A nanobody against a heme utilization protein

The starting design is a 118-residue nanobody that sits against the largely helical C-terminal end of its target, a heme utilization protein sequence from unclassified Candidatus Riflebacteria. Nothing here is measured: structures and effects on binding alike are computed predictions.

Target sequence: MTTAQIASLSTDQIADLTTTQAKGLTALQIKALSTDQVAEIEAVDIQQFTATQIAAFTTTQIPALTSDQINALSATQIKALTTAQITSLSNAQIDNFTSDDIQALTNVQISKLTTTQITGLSTDQIAALTTSQISALTPDQVAVMTTDQIQALNFA

Starting nanobody: QVQLVESGGGLVQPGGSLRLSCVDSRSISNVLLRNWYRQAPGKERELVAALSSLGRPNYADSVKGRFTISRDNAKNTVYLQMRDLKPEDTAVYYCNLFSLSSGAFSPWGQGTQVTVSS

Numbering is sequential along each chain, not by an antibody scheme; every residue named above 130 is the target's.

From CDR1, Leu32 and Leu33 meet at target Val142. CDR2 covers target Ala143 and reaches Thr147, while in CDR3 Phe98 rests on target Ile134 and Phe105 on Leu153. The framework takes part too: Leu47 lies against target Thr147, Ile150 and Gln151, and Tyr37 and Trp108 touch target Phe155. Tyr37 and CDR3's Asn96 both hydrogen-bond to target Asn154.

1. The first round puts glutamate in place of Leu54, which touches target Pro139, Asp140 and Ala143, and tyrosine in place of Asn58, which hydrogen-bonds to the Met145 backbone. The predicted interaction loses much of its strength against the starting design. No reliable pose emerges, but glutamate may be repelled by Asp140, and tyrosine may be too bulky.

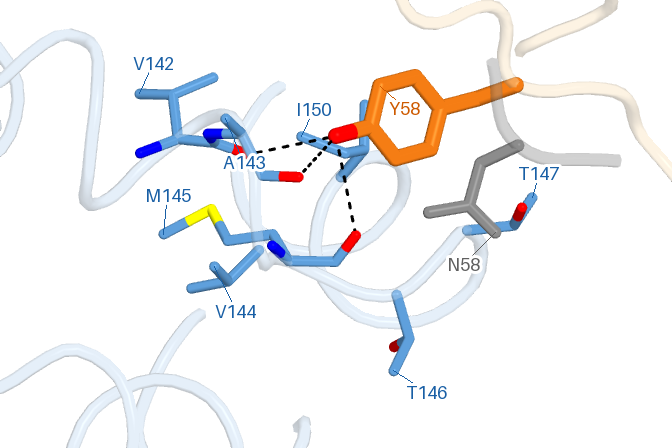
Tyrosine (orange) in place of Asn58 (gray), with target residues including Met145, Thr146 and Thr147 in blue. These views use one predicted model apiece and draw its polar contacts as dashes; a bond that most other predictions lack is treated as absent in the text.

2. The binder is altered by serine in place of Asn35, which grazes target Ile150, and methionine in place of Phe105, which lies on Leu153 and Asn154. Its modelled grip loosens. Met105 contacts Phe155 instead, and despite a new backbone hydrogen bond between binder Tyr59 and Thr147, the ring's cover of Leu153 may be missed.

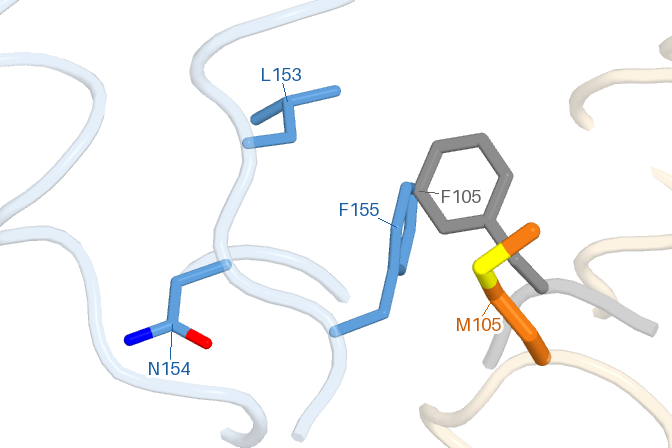
Methionine in place of Phe105, with target Leu153, Asn154 and Phe155.

3. Methionine goes in place of Leu32, which contacts target Pro139 and Val142, and serine in place of Asn96, a hydrogen-bond partner of Asn154. Relative to the start, this makes a roughly equivalent predicted binder, and it is not kept. Met32 holds the same contacts while Ser96 only brushes Asn154, suggesting that this hydrogen bond is dispensable.

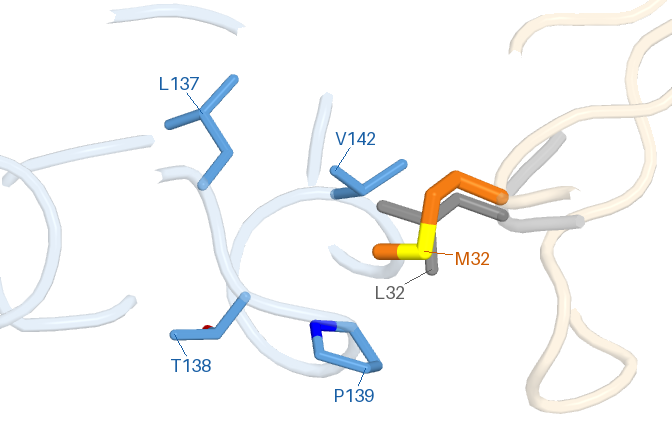
Methionine in place of Leu32, near target Pro139 and Val142.

4. Next come methionine in place of Arg56, which skims target Ala143 and Val144, and glycine in place of Ala104, which has no lasting contact. The computed association is favored over the start, and this becomes the working design. Met56 merely skims Ala143 and Gly104 makes no lasting contact either, so the contacts do not explain the gain.

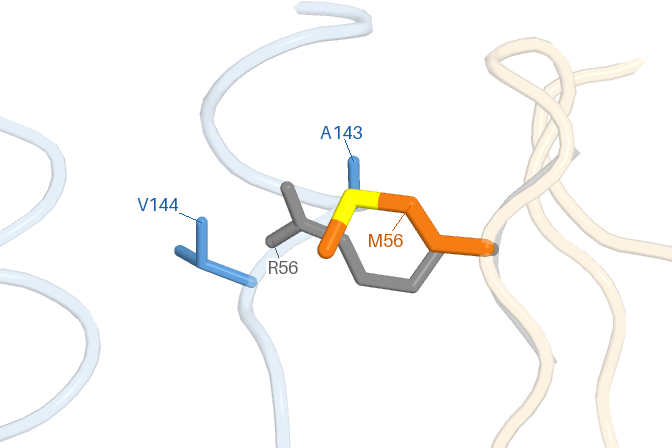
Methionine in place of Arg56, with target Ala143 and Val144.

5. Consider glutamine in place of Leu32, on target Pro139 and Val142, with isoleucine in place of Asn96, bonded to Asn154. The pair is predicted to worsen binding greatly, and the binder cannot be placed with confidence. Since methionine and serine are tolerated here, the trouble may be a polar amide on a nonpolar patch, or a branched hydrocarbon beside Asn154.

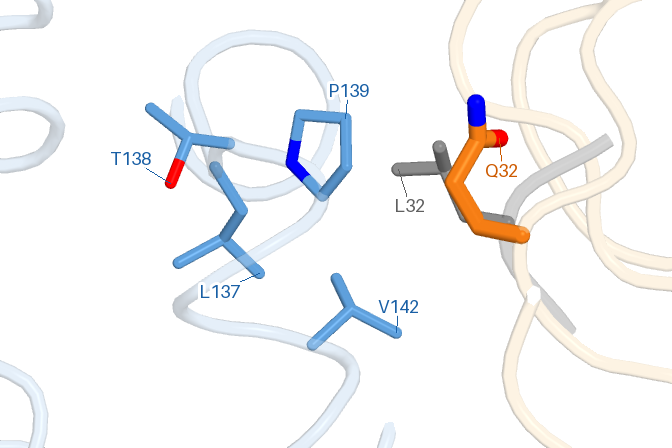
Glutamine in place of Leu32, near target Pro139 and Val142.

6. In CDR3, proline goes in place of Phe98, which rests on target Ile134, and glutamine in place of Phe105, on Leu153 and Asn154. The modelled interaction is far weaker than the working design's, with no dependable pose. Removing both rings probably strips away hydrophobic contact, and proline may also distort the loop.

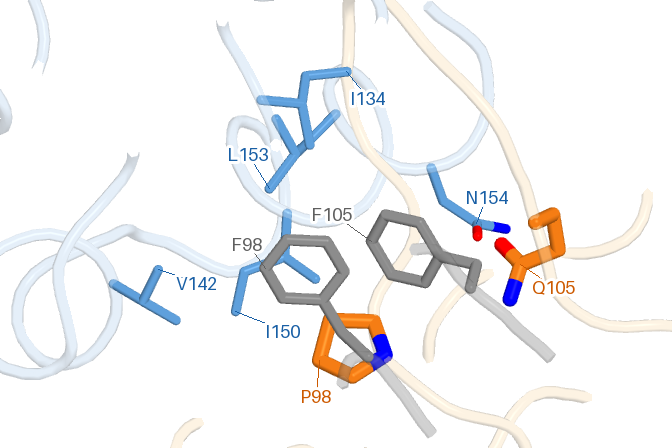
Proline in place of Phe98 and glutamine in place of Phe105, laid onto the earlier pose near target Ile134, Leu153 and Asn154.

7. The binder takes valine in place of Asn58, which bonds to the target's Met145 backbone and touches Thr146 and Thr147, and proline in place of Leu100, which lies against Ser135. Its predicted grip tightens, and both substitutions join the working design. Val58 keeps only the Thr147 contact, and Pro100 stays on Ser135. Valine may suit the threonine's methyl group, or proline may stiffen CDR3; the two effects cannot be separated.

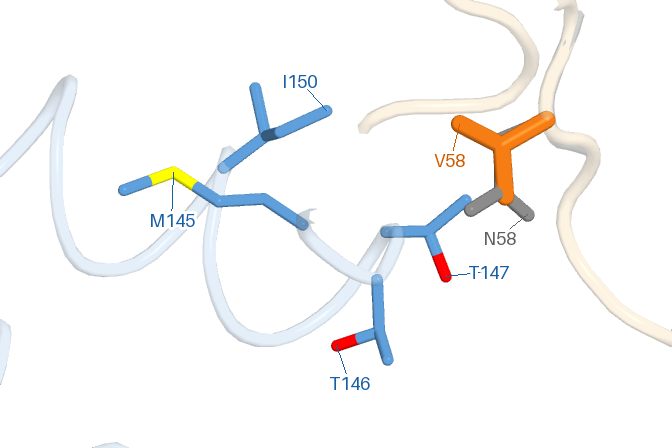
Valine in place of Asn58, with target Met145, Thr146 and Thr147.

8. Arginine goes in place of Leu54, over target Pro139, Asp140 and Ala143, and threonine in place of Phe98, on Ile134. Relative to the working design, this makes a far poorer predicted binder. Arg54 forms a salt bridge with Asp140, but Thr98 hardly reaches Ile134, and the hydrogen bonds to Asn154 disappear. The charge pair apparently cannot repay these losses.

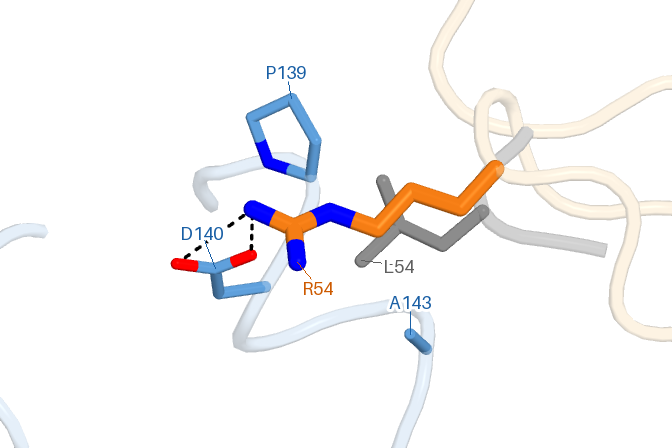
Arginine in place of Leu54, with target Pro139, Asp140 and Ala143.

9. This round has phenylalanine in place of Leu33, which contacts target Val142 and Ile150, and serine in place of Pro100, on Ser135. The computed association is strongly disfavored relative to the working design. Both positions keep their partners and Phe33 adds Leu153, but the framework leaves Phe155 and Asn96 loses its hydrogen bond. The larger ring may wedge that edge open, or serine may slacken CDR3.

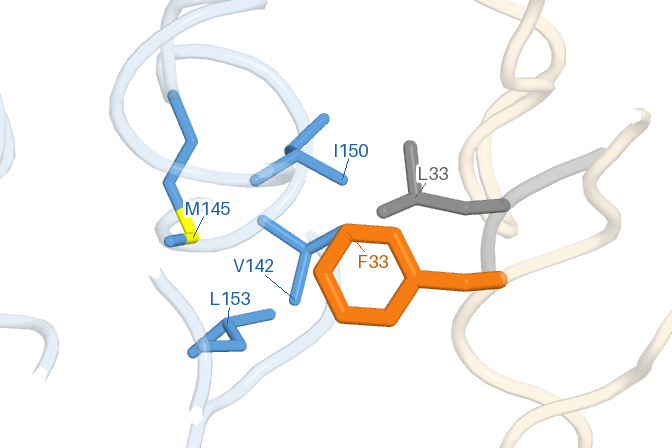
Phenylalanine in place of Leu33, with target Val142, Ile150 and Leu153.

10. Take leucine in place of Ser52, against target Ala143, with isoleucine in place of Val58, against Thr147. These are expected to worsen binding sharply. Ile58 retains Thr147, but Leu52 only grazes Val142, Ala143, Met145 and Ile150, and binder Leu54 loses Asp140. The added bulk plausibly keeps CDR2 from seating.

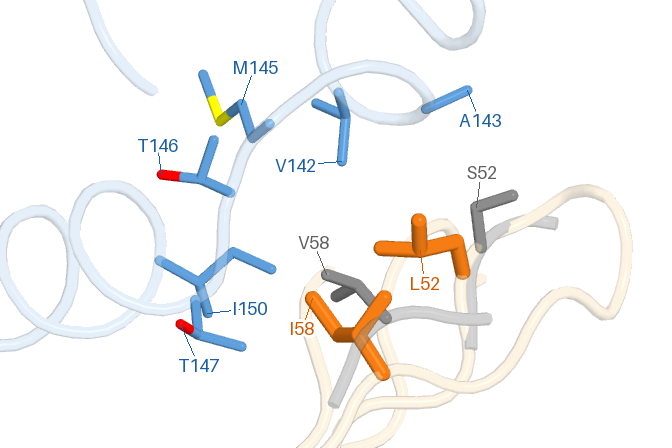
Leucine in place of Ser52 and isoleucine in place of Val58, near target Ala143, Met145 and Thr147.

11. Tyrosine goes in place of Val58, on target Thr147, and leucine in place of Phe105, on Leu153 and Asn154. The predicted interaction loses a great deal of strength against the working design. As in the first round, a variant with Tyr58 finds no convincing pose, which suggests crowding, though losing the Phe105 ring may contribute.

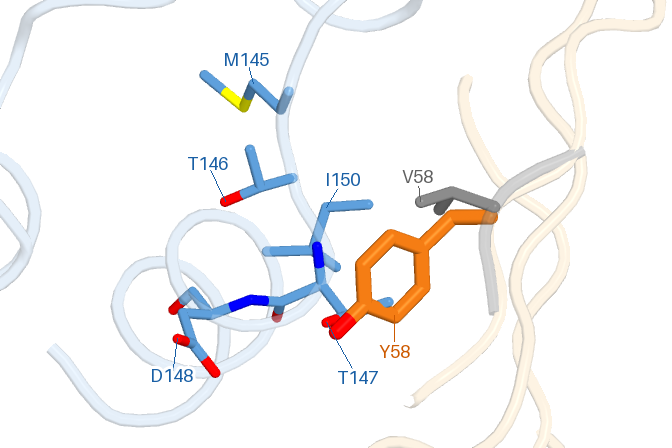
Tyrosine in place of Val58, laid onto the earlier pose near target Met145, Thr147 and Ile150.

12. The binder is altered by isoleucine in place of Leu32, on target Pro139 and Val142, and valine in place of Leu54, on Pro139, Asp140 and Ala143. Its modelled grip loosens. Ile32 preserves its contacts, whereas Val54 touches only Pro139, so the shorter reach at 54 is the likelier cause.

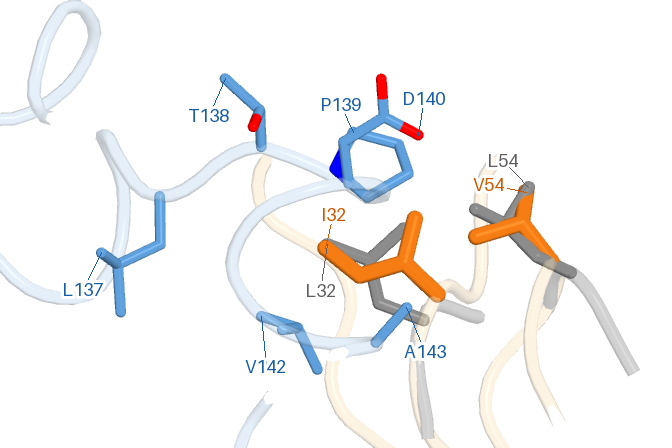
Isoleucine in place of Leu32 and valine in place of Leu54, with target Pro139, Asp140, Val142 and Ala143.

13. CDR1 receives methionine in place of Leu32 and serine in place of Leu33, leucines that together span target Pro139, Val142 and Ile150. The result is a much poorer predicted binder than the working design. Met32 extends to Leu137 and Thr138, but Ser33 scarcely meets Val142, and binder Tyr37 lets go of Asn154 and Phe155. With Met32 tolerated in round 3, suspicion falls on the lost hydrophobic bulk at 33.

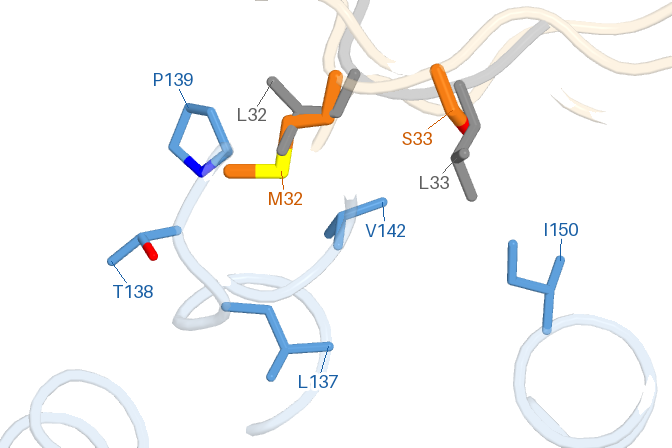
Methionine in place of Leu32 and serine in place of Leu33, near target Pro139, Val142 and Ile150.

14. Here the binder carries serine in place of Phe98, on target Ile134, and tyrosine in place of Phe105, on Leu153 and Asn154. Its computed association is heavily disfavored relative to the working design, and its placement is uncertain. Serine probably leaves Ile134 uncovered, and the tyrosine hydroxyl may fit poorly near Leu153.

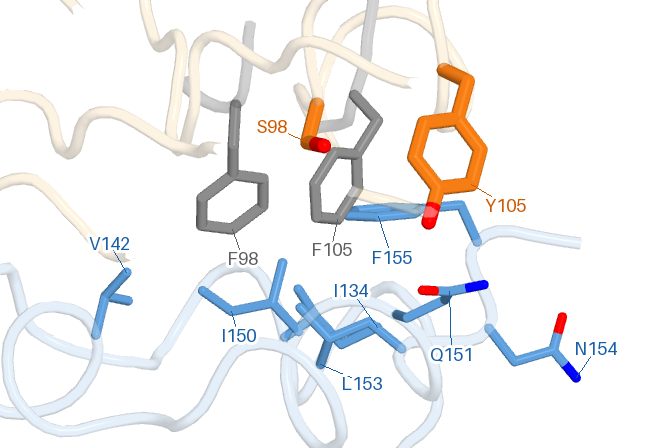
Serine in place of Phe98 and tyrosine in place of Phe105, near target Ile134, Leu153 and Asn154.

15. Consider glycine in place of Phe98, on target Ile134, with isoleucine in place of Pro100, on Ser135. Together they greatly worsen predicted binding. The binder shifts: Ile100 touches Thr131 and Ser135, Gly98 only brushes Phe155, and binder Leu32 and Tyr37 lose Pro139 and Asn154, respectively. This fits a role for the Phe98 ring in anchoring the pose.

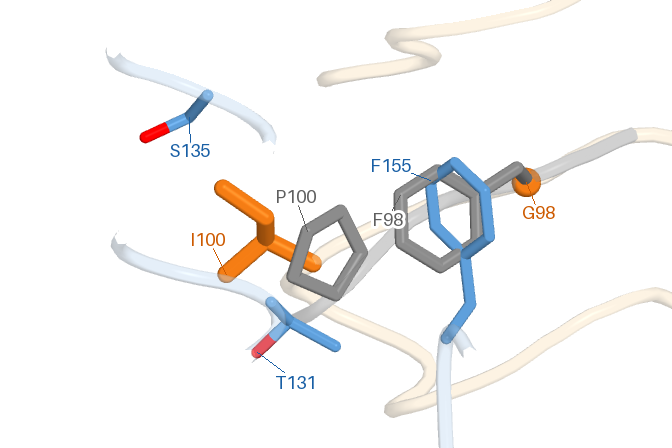
Glycine in place of Phe98 and isoleucine in place of Pro100, with the old binder laid onto the new pose near target Thr131, Ser135 and Phe155.

The best design is that of round 7, carrying Met56, Val58, Pro100 and Gly104. It is predicted to bind far better than the start, with moderate confidence in the modelled interface.

Final nanobody: QVQLVESGGGLVQPGGSLRLSCVDSRSISNVLLRNWYRQAPGKERELVAALSSLGMPVYADSVKGRFTISRDNAKNTVYLQMRDLKPEDTAVYYCNLFSPSSGGFSPWGQGTQVTVSS

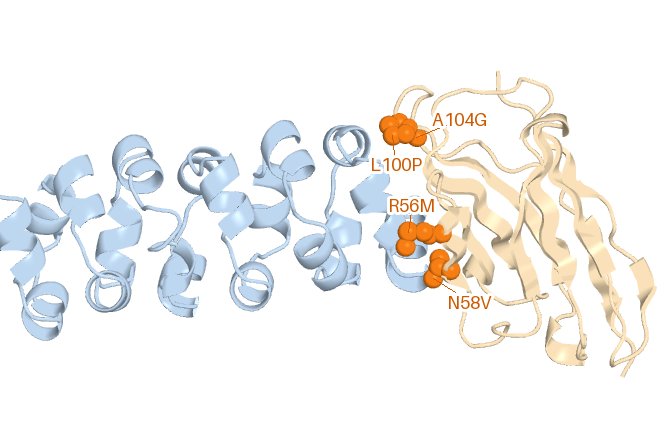
The whole final complex, with the target pale blue, the binder pale orange and side chains that differ from the start as orange spheres.

For this target, the predictions favor a mostly hydrophobic face of closely fitted side chains, although paired substitutions make each assignment an inference. They favor leucine at 33 over target Val142 and Ile150, leucine or perhaps methionine at 32 beside Pro139, and leucine at 54 reaching Ala143. Phenylalanines at 98 and 105 suit target Ile134 and Leu153. Compact residues do best at 52, 58 and 100, here serine, valine and proline. Framework Tyr37, Leu47 and Trp108, never varied, hold the target's last helical stretch, and Tyr37's contacts often fall away in poorer variants.

The changes to avoid are those that accompany large predicted losses: charge at 54, bulk at 52, tyrosine at 58, polar residues at 32 or 33, a ring at 33 and, most consistently, removal of Phe98.